# Reading the interface of a minibinder for a DUF1330 protein

The target is a DUF1330 domain-containing protein from Gammaproteobacteria, possibly a single domain of it.

Target sequence: MSKAYVLANVRVKDPARYKSSYQDHVGALVQKYHGTFLVRGGTKTDMENSFPYDRLIVIEFPSRQHAEDWYNDHDYQQLVTNAAPFIERTLVIIDGFTG

Starting minibinder, 81 residues: DSKKDAISDKTIKSNLEYIKQKLKEFQSGKKLSKEARKSLIKNLKQRAKYKRRKLKKQKNKKLAKAYIKALKKFAKFLKKQ

The predicted pose of the binder on its target:
Amino acid sequence: MSKAYVLANVRVKDPARYKSSYQDHVGALVQKYHGTFLVRGGTKTDMENSFPYDRLIVIEFPSRQHAEDWYNDHDYQQLVTNAAPFIERTLVIIDGFTG
Amino acid sequence: DSKKDAISDKTIKSNLEYIKQKLKEFQSGKKLSKEARKSLIKNLKQRAKYKRRKLKKQKNKKLAKAYIKALKKFAKFLKKQ
């Protein structure tokens, strides 16, 4: 199976509430589904135009199914609901390149 | 594969009940700032749209439609708040 990637672009409107409602808990859920953070809000330089928001996250999963199971996980969906007031984001699941 | 995209009935039921619980909290007086409320509304609508796109792959379409309806009902209530 080819790997899959989650790309999320996030604006954090309330850093403290985002941390307590989402950031402190999401790592364990990514790990549960064998995901690996490849980018987690690192400094970016906009070489040509910008994403809508400043924070980027890239997570690698062993397959598309792992990424989808993670996203639909009950505990993860609660984090999404609880954090939604305090962020703006887009999130996509992308199949990895296989040559 | 397309069969693996389907969410189990147990998961949908659990997510549905959580959304119903959250709506009850706001109906009982929980408030958010205007900006926080707008962000939550947008999120609920996006999740409803995603679920509708996946609806044809769900075995229990009635349950999946109930979940979509709950997300949209919550968003609608927040717009009126």
């Amino acid at each position: 199976m080819s790997k899959a990637y989650v790309l999320a672009n996030v604006r954090v409107k309330d850093p403290a509430r985002y941390k307590s409602s989402y950031q402190d808990h999401v790592g364990a859920l990514v790990q549960k589904y064998h995901g690996t953070f490849l980018v987690r809000g690192g400094t970016k330089t906009d070489m040509e135009n910008s994403f809508p928001y400043d924070r980027l996250i890239v997570i690698e999963f062993p397959s598309r199914q792992h990424a989808e199971d993670w996203y639909n996980d009950h505990d993860y969906q609660q984090l999404v609901t609880n954090a939604a007031p305090f962020i703006e984001r887009t999130l996509v699941i992308i199949d990895g390149f296989t040559g | 594969d397309s069969k693996k995209d389907a969410i189990s009935d147990k998961t949908i039921k659990s997510n549905l009940e959580y959304i119903k619980q959250k709506l009850k909290e706001f109906q009982s007086g929980k408030k958010l700032s205007k900006e926080a409320r707008k962000s939550l509304i947008k999120n609920l609508k996006q999740r409803a749209k995603y679920k509708r796109r996946k609806l044809k792959k769900q075995k229990n379409k009635k349950l999946a439609k109930a979940y979509i309806k709950a997300l949209k009902k919550f968003a609608k209530f927040l717009k009126k708040q």

The site runs along the target's helical surface from Glu68 to Phe86, with strand residue Glu88 and loop residue Lys13 nearby. All structures and binding changes here come from computation, not experiment. Each mutant is built on and compared with the template, the best design so far, and every substitution is in the binder.

## p.Tyr18Phe

Q: What does p.Tyr18Phe, in helix 1, do?

A: The predicted effect is neutral, and the template stays. Phenylalanine keeps tyrosine's packing against target Gln78 and Thr81 but loses the hydrogen bond to Asn82. Binder Lys22 picks up that partner, which may compensate.

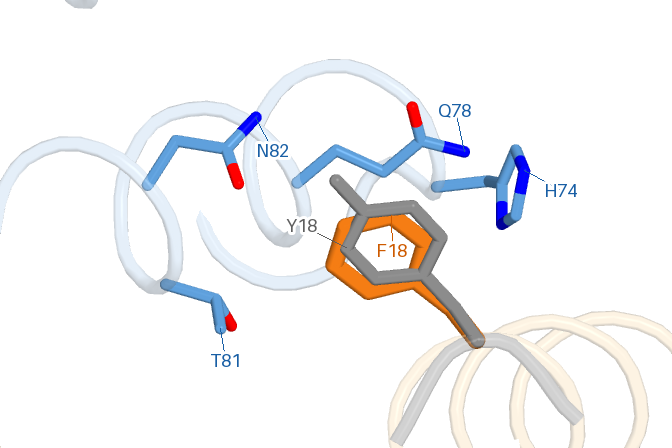
p.Tyr18Phe (old side chain gray, new orange) beside target Gln78, Thr81 and Asn82 (blue). In every panel, a dashed line is a polar contact in that particular model; the text counts only contacts that most of the models share.

## p.Ile7Met + p.Arg47Ile

Q: How does p.Ile7Met + p.Arg47Ile fare?

A: It is predicted to bind much more weakly, and cannot be placed reliably. In the template, loop residue Ile7 rests on target Asn72, while Arg47 in helix 2 hydrogen-bonds to target Gln77 and Thr81. Isoleucine's side chain cannot make those bonds, though either substitution could be responsible.

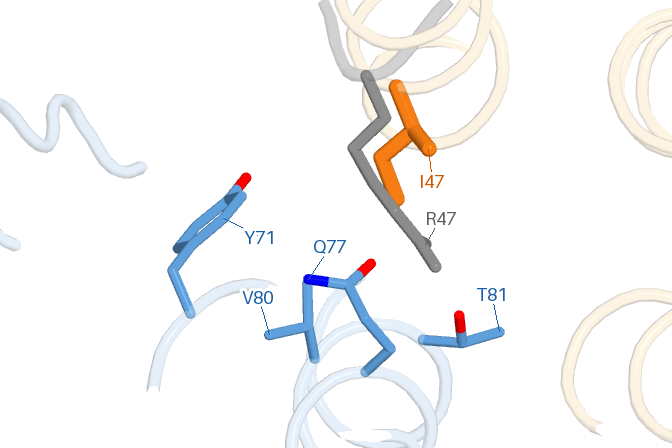
p.Arg47Ile with target Gln77, Val80 and Thr81.

## p.Asn15Lys + p.Ser39Gln

Q: What follows from p.Asn15Lys + p.Ser39Gln?

A: By the model, binding is far less likely, with no dependable pose. The template's Asn15 hydrogen-bonds to target His74, and its Ser39 to target Lys13 and Glu88. Longer side chains may not fit these short-range bonds.

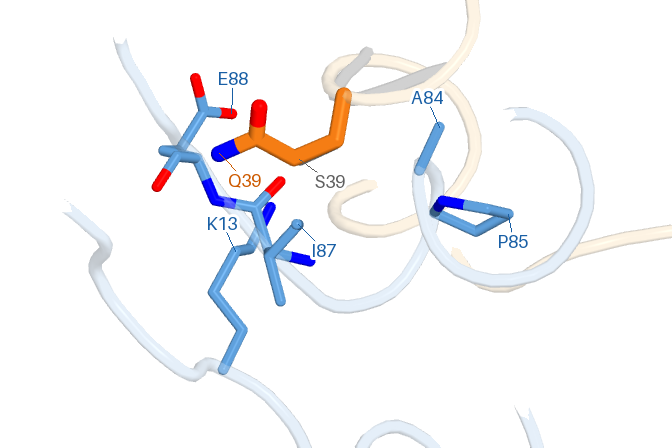
p.Ser39Gln, overlaid on the template's pose, with target Lys13, Pro85 and Glu88.

## p.Ala36Gly + p.Lys54Phe

Q: What does p.Ala36Gly + p.Lys54Phe do in helix 2?

A: The predicted effect is negative. Alanine sits against target Pro85, which glycine only grazes, and neither residue at 54 holds a steady contact. Lost packing and glycine's tendency to loosen helices are plausible causes.

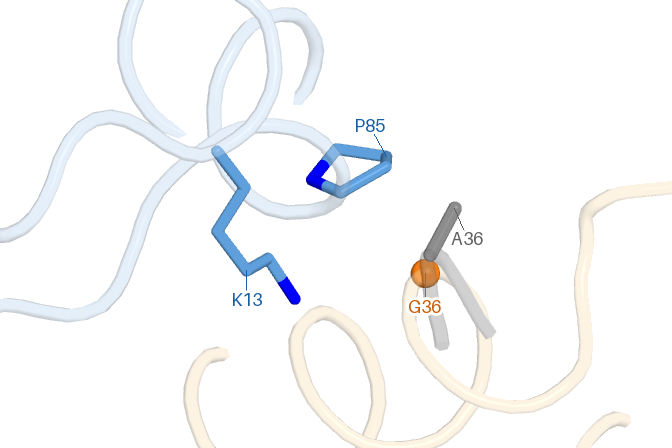
p.Ala36Gly with target Lys13 and Pro85.

## p.Ala36Glu

Q: What happens with p.Ala36Glu?

A: This mutant is predicted to bind more tightly and becomes the template. Glutamate keeps the contact with target Pro85 and extends to Phe86, while binder Arg47 gains a hydrogen bond to the backbone of target Gln77. These gains may help offset the like charge of nearby target Asp14.

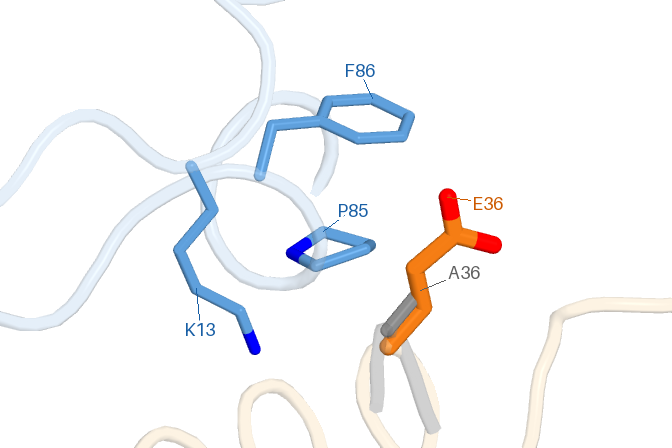
p.Ala36Glu with target Lys13, Pro85 and Phe86.

## p.Leu32Phe

Q: How does p.Leu32Phe, in the loop before helix 2, fare?

A: It is predicted to bind more weakly. Leucine lies against target Pro85, and phenylalanine reaches Phe86 as well. The contacts do not explain the loss.

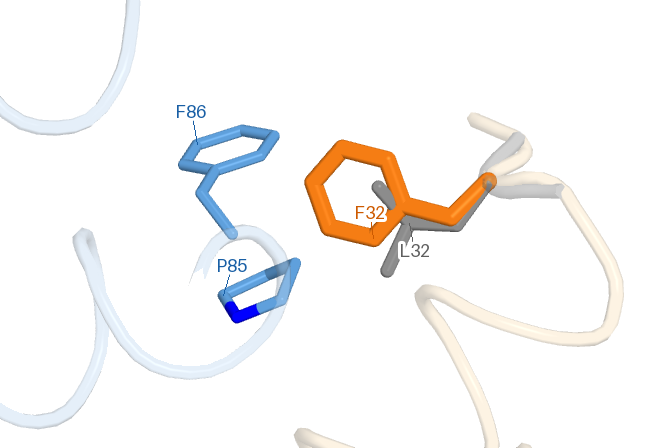
p.Leu32Phe with target Pro85 and Phe86.

## p.Leu40Trp

Q: What is the effect of p.Leu40Trp in helix 2?

A: The predicted effect is strongly negative, leaving the pose uncertain. Leucine nestles against target Pro85, and tryptophan's broad, rigid rings probably fit that space poorly.

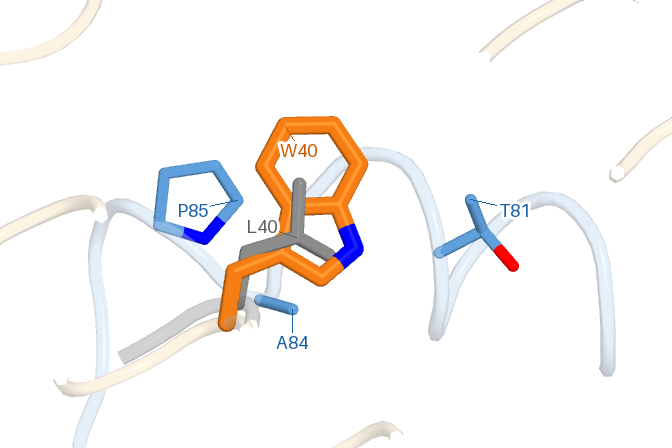
p.Leu40Trp with target Thr81, Ala84 and Pro85.

## p.Ser2Asn + p.Ser14Ala + p.Tyr18Phe + p.Asn60Asp

Q: What comes of p.Ser2Asn + p.Ser14Ala + p.Tyr18Phe + p.Asn60Asp?

A: The mutant is more likely to bind, by the model, and all four substitutions enter the template. Ala14 touches target His74 as serine did, and Phe18 again keeps its packing but loses the bond to target Asn82. Loop positions 2 and 60 make no lasting contact. Alanine may steady helix 1, but no single substitution can be credited.

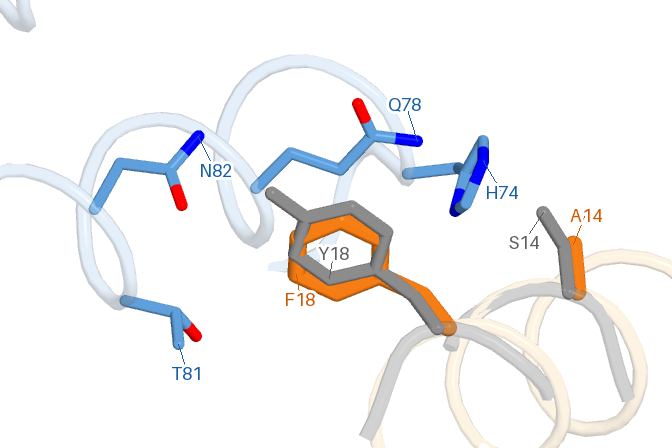
p.Ser14Ala + p.Tyr18Phe with target His74, Gln78, Thr81 and Asn82.

## p.Ile7His + p.Ile19Thr + p.Leu40Val + p.Lys51Tyr

Q: How does p.Ile7His + p.Ile19Thr + p.Leu40Val + p.Lys51Tyr compare?

A: It is predicted to bind far more weakly, without a trustworthy pose. In the template, Ile7 and Lys51 contact target Asn72, and Ile19 brushes target Thr81. Valine at 40 may fall short of target Pro85 and suits helices less than leucine, but the cause is not isolated.

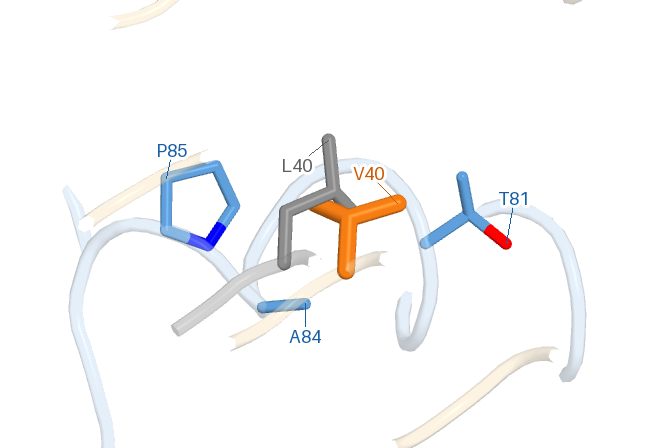
p.Leu40Val with target Thr81, Ala84 and Pro85.

## p.Lys22Leu + p.Glu36Met + p.Asn43Tyr + p.Lys51Arg

Q: What does p.Lys22Leu + p.Glu36Met + p.Asn43Tyr + p.Lys51Arg do?

A: The predicted effect is strongly negative. Met36 keeps the packing but loses the salt bridge that Glu36 now makes with target Arg17. Leu22 and Arg51 give up hydrogen bonds to target Asn82 and Asn72, respectively. Tyr43 spreads from target Ala84 to Gln77, Val80 and Thr81, while binder Arg47 loses the latter two. The polar losses may outweigh the added packing.

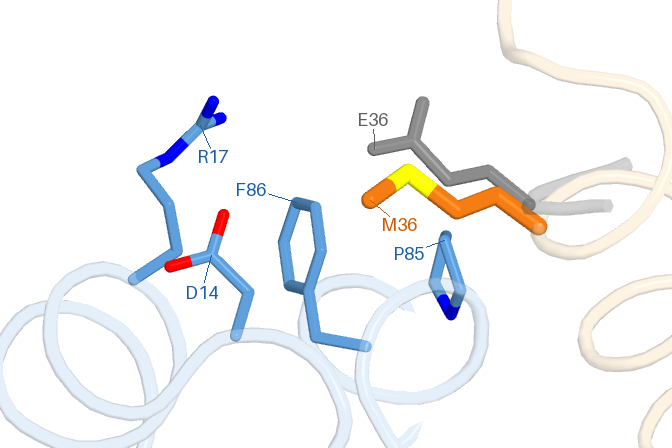
p.Glu36Met with target Asp14, Arg17, Pro85 and Phe86.

## p.Ile19Tyr + p.Glu36His + p.Leu40Met + p.Arg47Lys

Q: What results from p.Ile19Tyr + p.Glu36His + p.Leu40Met + p.Arg47Lys?

A: Binding is much less likely, by the model. Tyr19 and Met40 both add contact with target Thr81. However, His36 lacks the bridge to target Arg17, and Lys47 keeps a hydrogen bond to target Gln77 but loses Val80 and Thr81. Either loss could contribute.

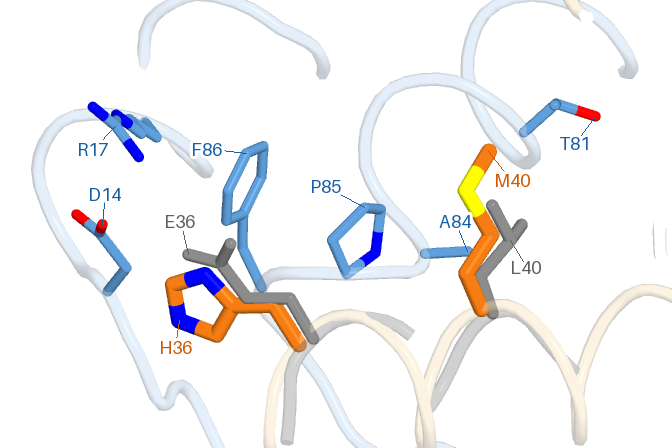
p.Glu36His + p.Leu40Met with target Arg17, Thr81, Pro85 and Phe86.

## p.Glu35Asp + p.Arg47Gln

Q: How does p.Glu35Asp + p.Arg47Gln, in helix 2, fare?

A: The predicted effect is positive, and both substitutions join the template. Asp35 keeps the backbone hydrogen bond to target Lys13 and adds a salt bridge, perhaps because the shorter acid is better placed. Gln47 trades arginine's contacts for a hydrogen bond to target Tyr71, and binder Lys51 loses its bond to target Asn72. Arginine is thus replaceable here, though the gain belongs to the pair.

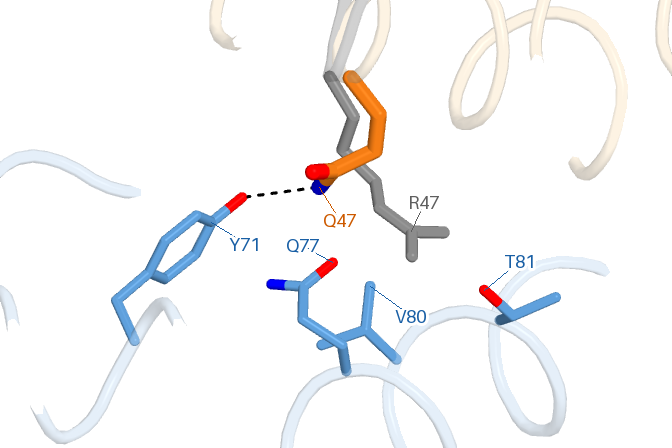
p.Arg47Gln with target Tyr71, Gln77, Val80 and Thr81.

## p.Lys22Arg + p.Glu36His + p.Lys51Leu + p.Phe74Met

Q: What happens with p.Lys22Arg + p.Glu36His + p.Lys51Leu + p.Phe74Met?

A: The mutant is predicted to bind much more weakly, and its placement is unreliable. The template's Lys22 bonds to target Asn82 and its Glu36 to target Arg17, whereas Lys51 and helix 3 residue Phe74 have little or no contact. Removing the acid at 36 is one suspect.

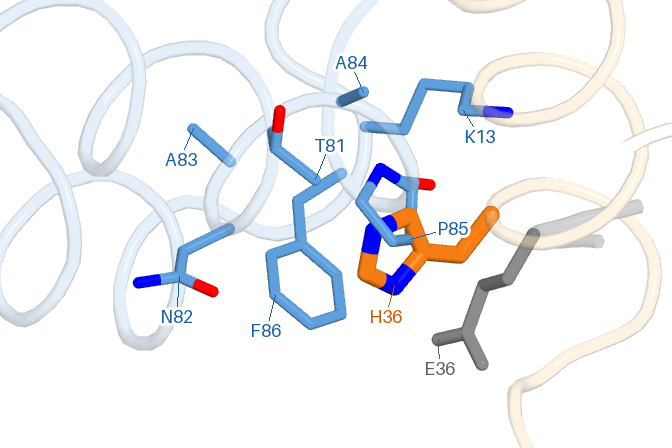
p.Glu36His, overlaid on the template's pose, with target Lys13, Pro85 and Phe86.

## p.Phe18Trp + p.Asp35Ala + p.Gln47Leu + p.Tyr50Arg

Q: What follows from p.Phe18Trp + p.Asp35Ala + p.Gln47Leu + p.Tyr50Arg?

A: By the model, it is far less likely to bind, and no convincing pose emerges. Ala35 cannot form a salt bridge with target Lys13, nor can Leu47's side chain hydrogen-bond to target Tyr71. The rings that lay against target Gln78 and Thr81 (Phe18) and Tyr71 (Tyr50) change too, so the cause cannot be singled out.

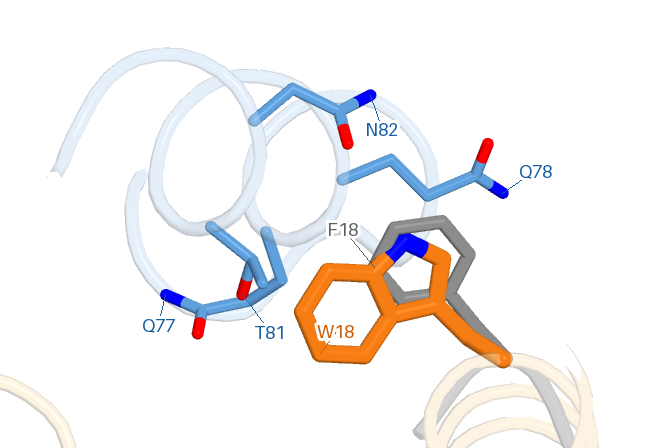
p.Phe18Trp, overlaid on the template's pose, with target Gln78, Thr81 and Asn82.

## p.Gln47Trp

Q: What does p.Gln47Trp do?

A: The predicted effect is strongly negative. Tryptophan keeps the hydrogen bond to target Tyr71 and adds packing on Val80 and Thr81. The contacts leave the decline unexplained, although a rigid ring may be hard to accommodate here.

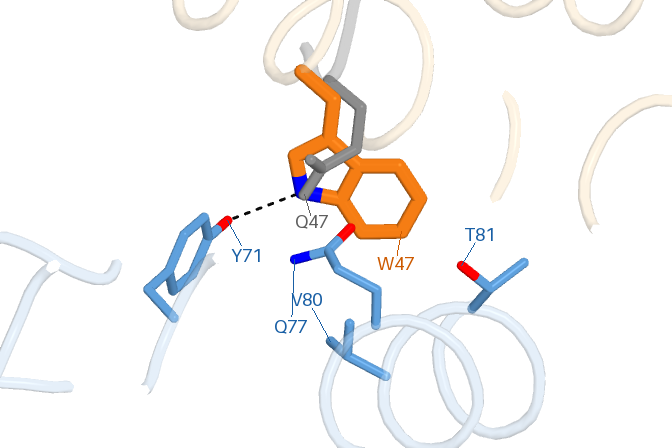
p.Gln47Trp with target Tyr71, Val80 and Thr81.

## p.Glu36Lys

Q: How does the charge reversal p.Glu36Lys fare?

A: It is predicted to bind more weakly. Lysine still lies against target Pro85 and Phe86, but swaps the salt bridge to Arg17 for one to Asp14. This suggests that packing alone is insufficient at 36, and that pairing with Arg17 is worth more than pairing with Asp14.

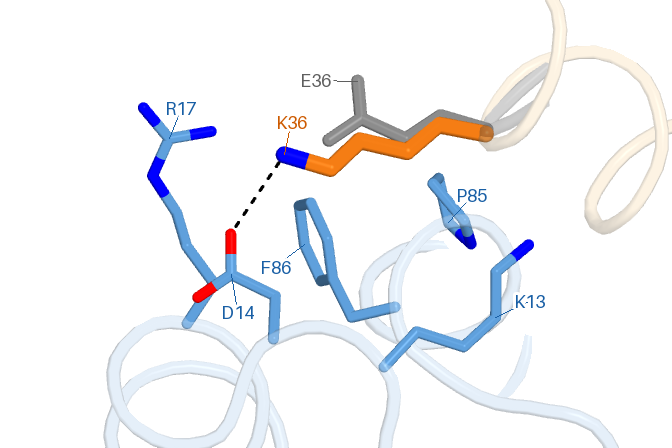
p.Glu36Lys with target Asp14, Arg17, Pro85 and Phe86.

## p.Phe18Ala + p.Leu32Lys + p.Lys51Ala + p.Phe74Glu

Q: What comes of p.Phe18Ala + p.Leu32Lys + p.Lys51Ala + p.Phe74Glu?

A: The mutant is predicted to bind far more weakly, in a different pose. Position 18 leaves target Gln78 and Thr81, Lys32 loses target Pro85, and Ala51 makes no steady contact. Binder Ala18 and Glu74 now both meet target His74. Removing hydrophobic side chains may have unseated the binder or disturbed its fold.

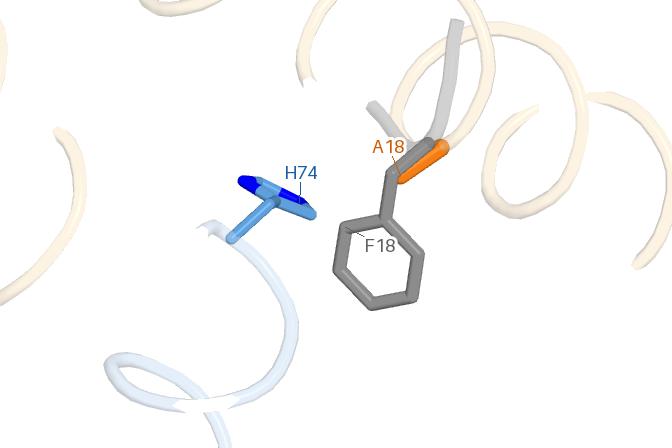
p.Phe18Ala, with the old binder overlaid on the new pose, beside target His74.

## p.Ile12Val

Q: What is the effect of p.Ile12Val in helix 1?

A: The predicted effect is neutral, so the template stands. Neither side chain steadily touches the target, and binder Asn15 loses its packing on target His74 at no evident cost.

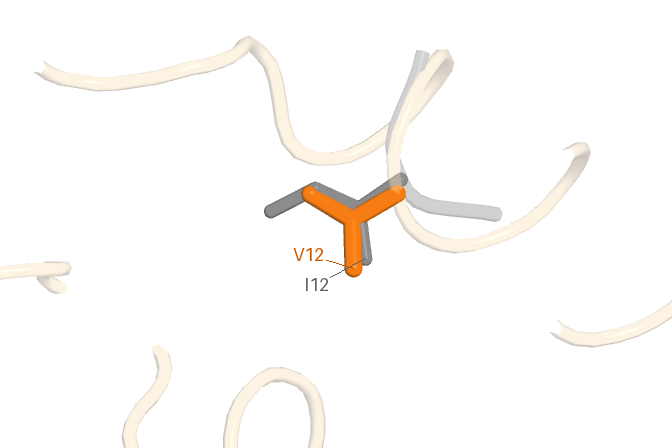
p.Ile12Val, with no target residue close enough to draw.

## The resulting design

The best design carries p.Ser2Asn + p.Ser14Ala + p.Tyr18Phe + p.Glu35Asp + p.Ala36Glu + p.Arg47Gln + p.Asn60Asp. It is predicted to bind far more tightly than the start, with a confidently modelled interface.

Final sequence: DNKKDAISDKTIKANLEFIKQKLKEFQSGKKLSKDERKSLIKNLKQQAKYKRRKLKKQKDKKLAKAYIKALKKFAKFLKKQ

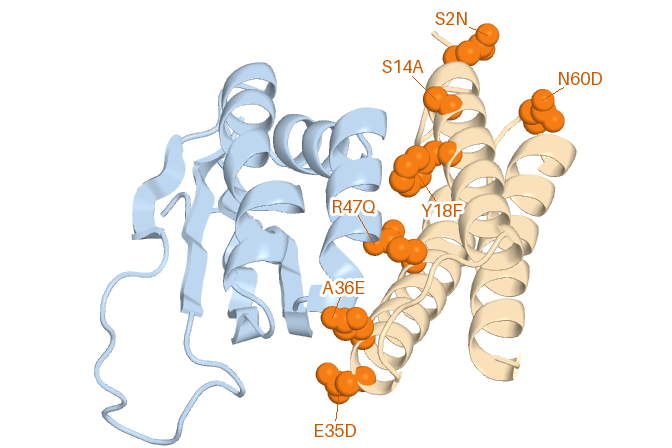
The final complex, with the target pale blue, the binder pale orange and side chains changed from the start as orange spheres.

## What this target wants

The predictions favor a binder whose helix 2 and preceding loop surround target Pro85 with moderately sized side chains: Leu32, Glu36, Ser39 and Leu40. Charges are matched alongside this patch, with binder Asp35 facing target Lys13, Glu36 facing Arg17, and Lys42 facing Glu88. The preference for glutamate at 36 has the most direct support.

Farther along, the favored design sets a flexible, polar Gln47 and an aromatic Tyr50 against target Tyr71, with binder Lys54 paired to target Glu68. In helix 1, either phenylalanine or tyrosine serves at 18 against target Gln78 and Thr81, while binder Lys22 bonds to target Asn82.

The predictions argue against tryptophan at 40 or 47, phenylalanine at 32 and lysine at 36, each tested alone. Combinations that replace polar contacts with hydrophobic ones also fare poorly, and extra contact by itself is no guide to tighter predicted binding.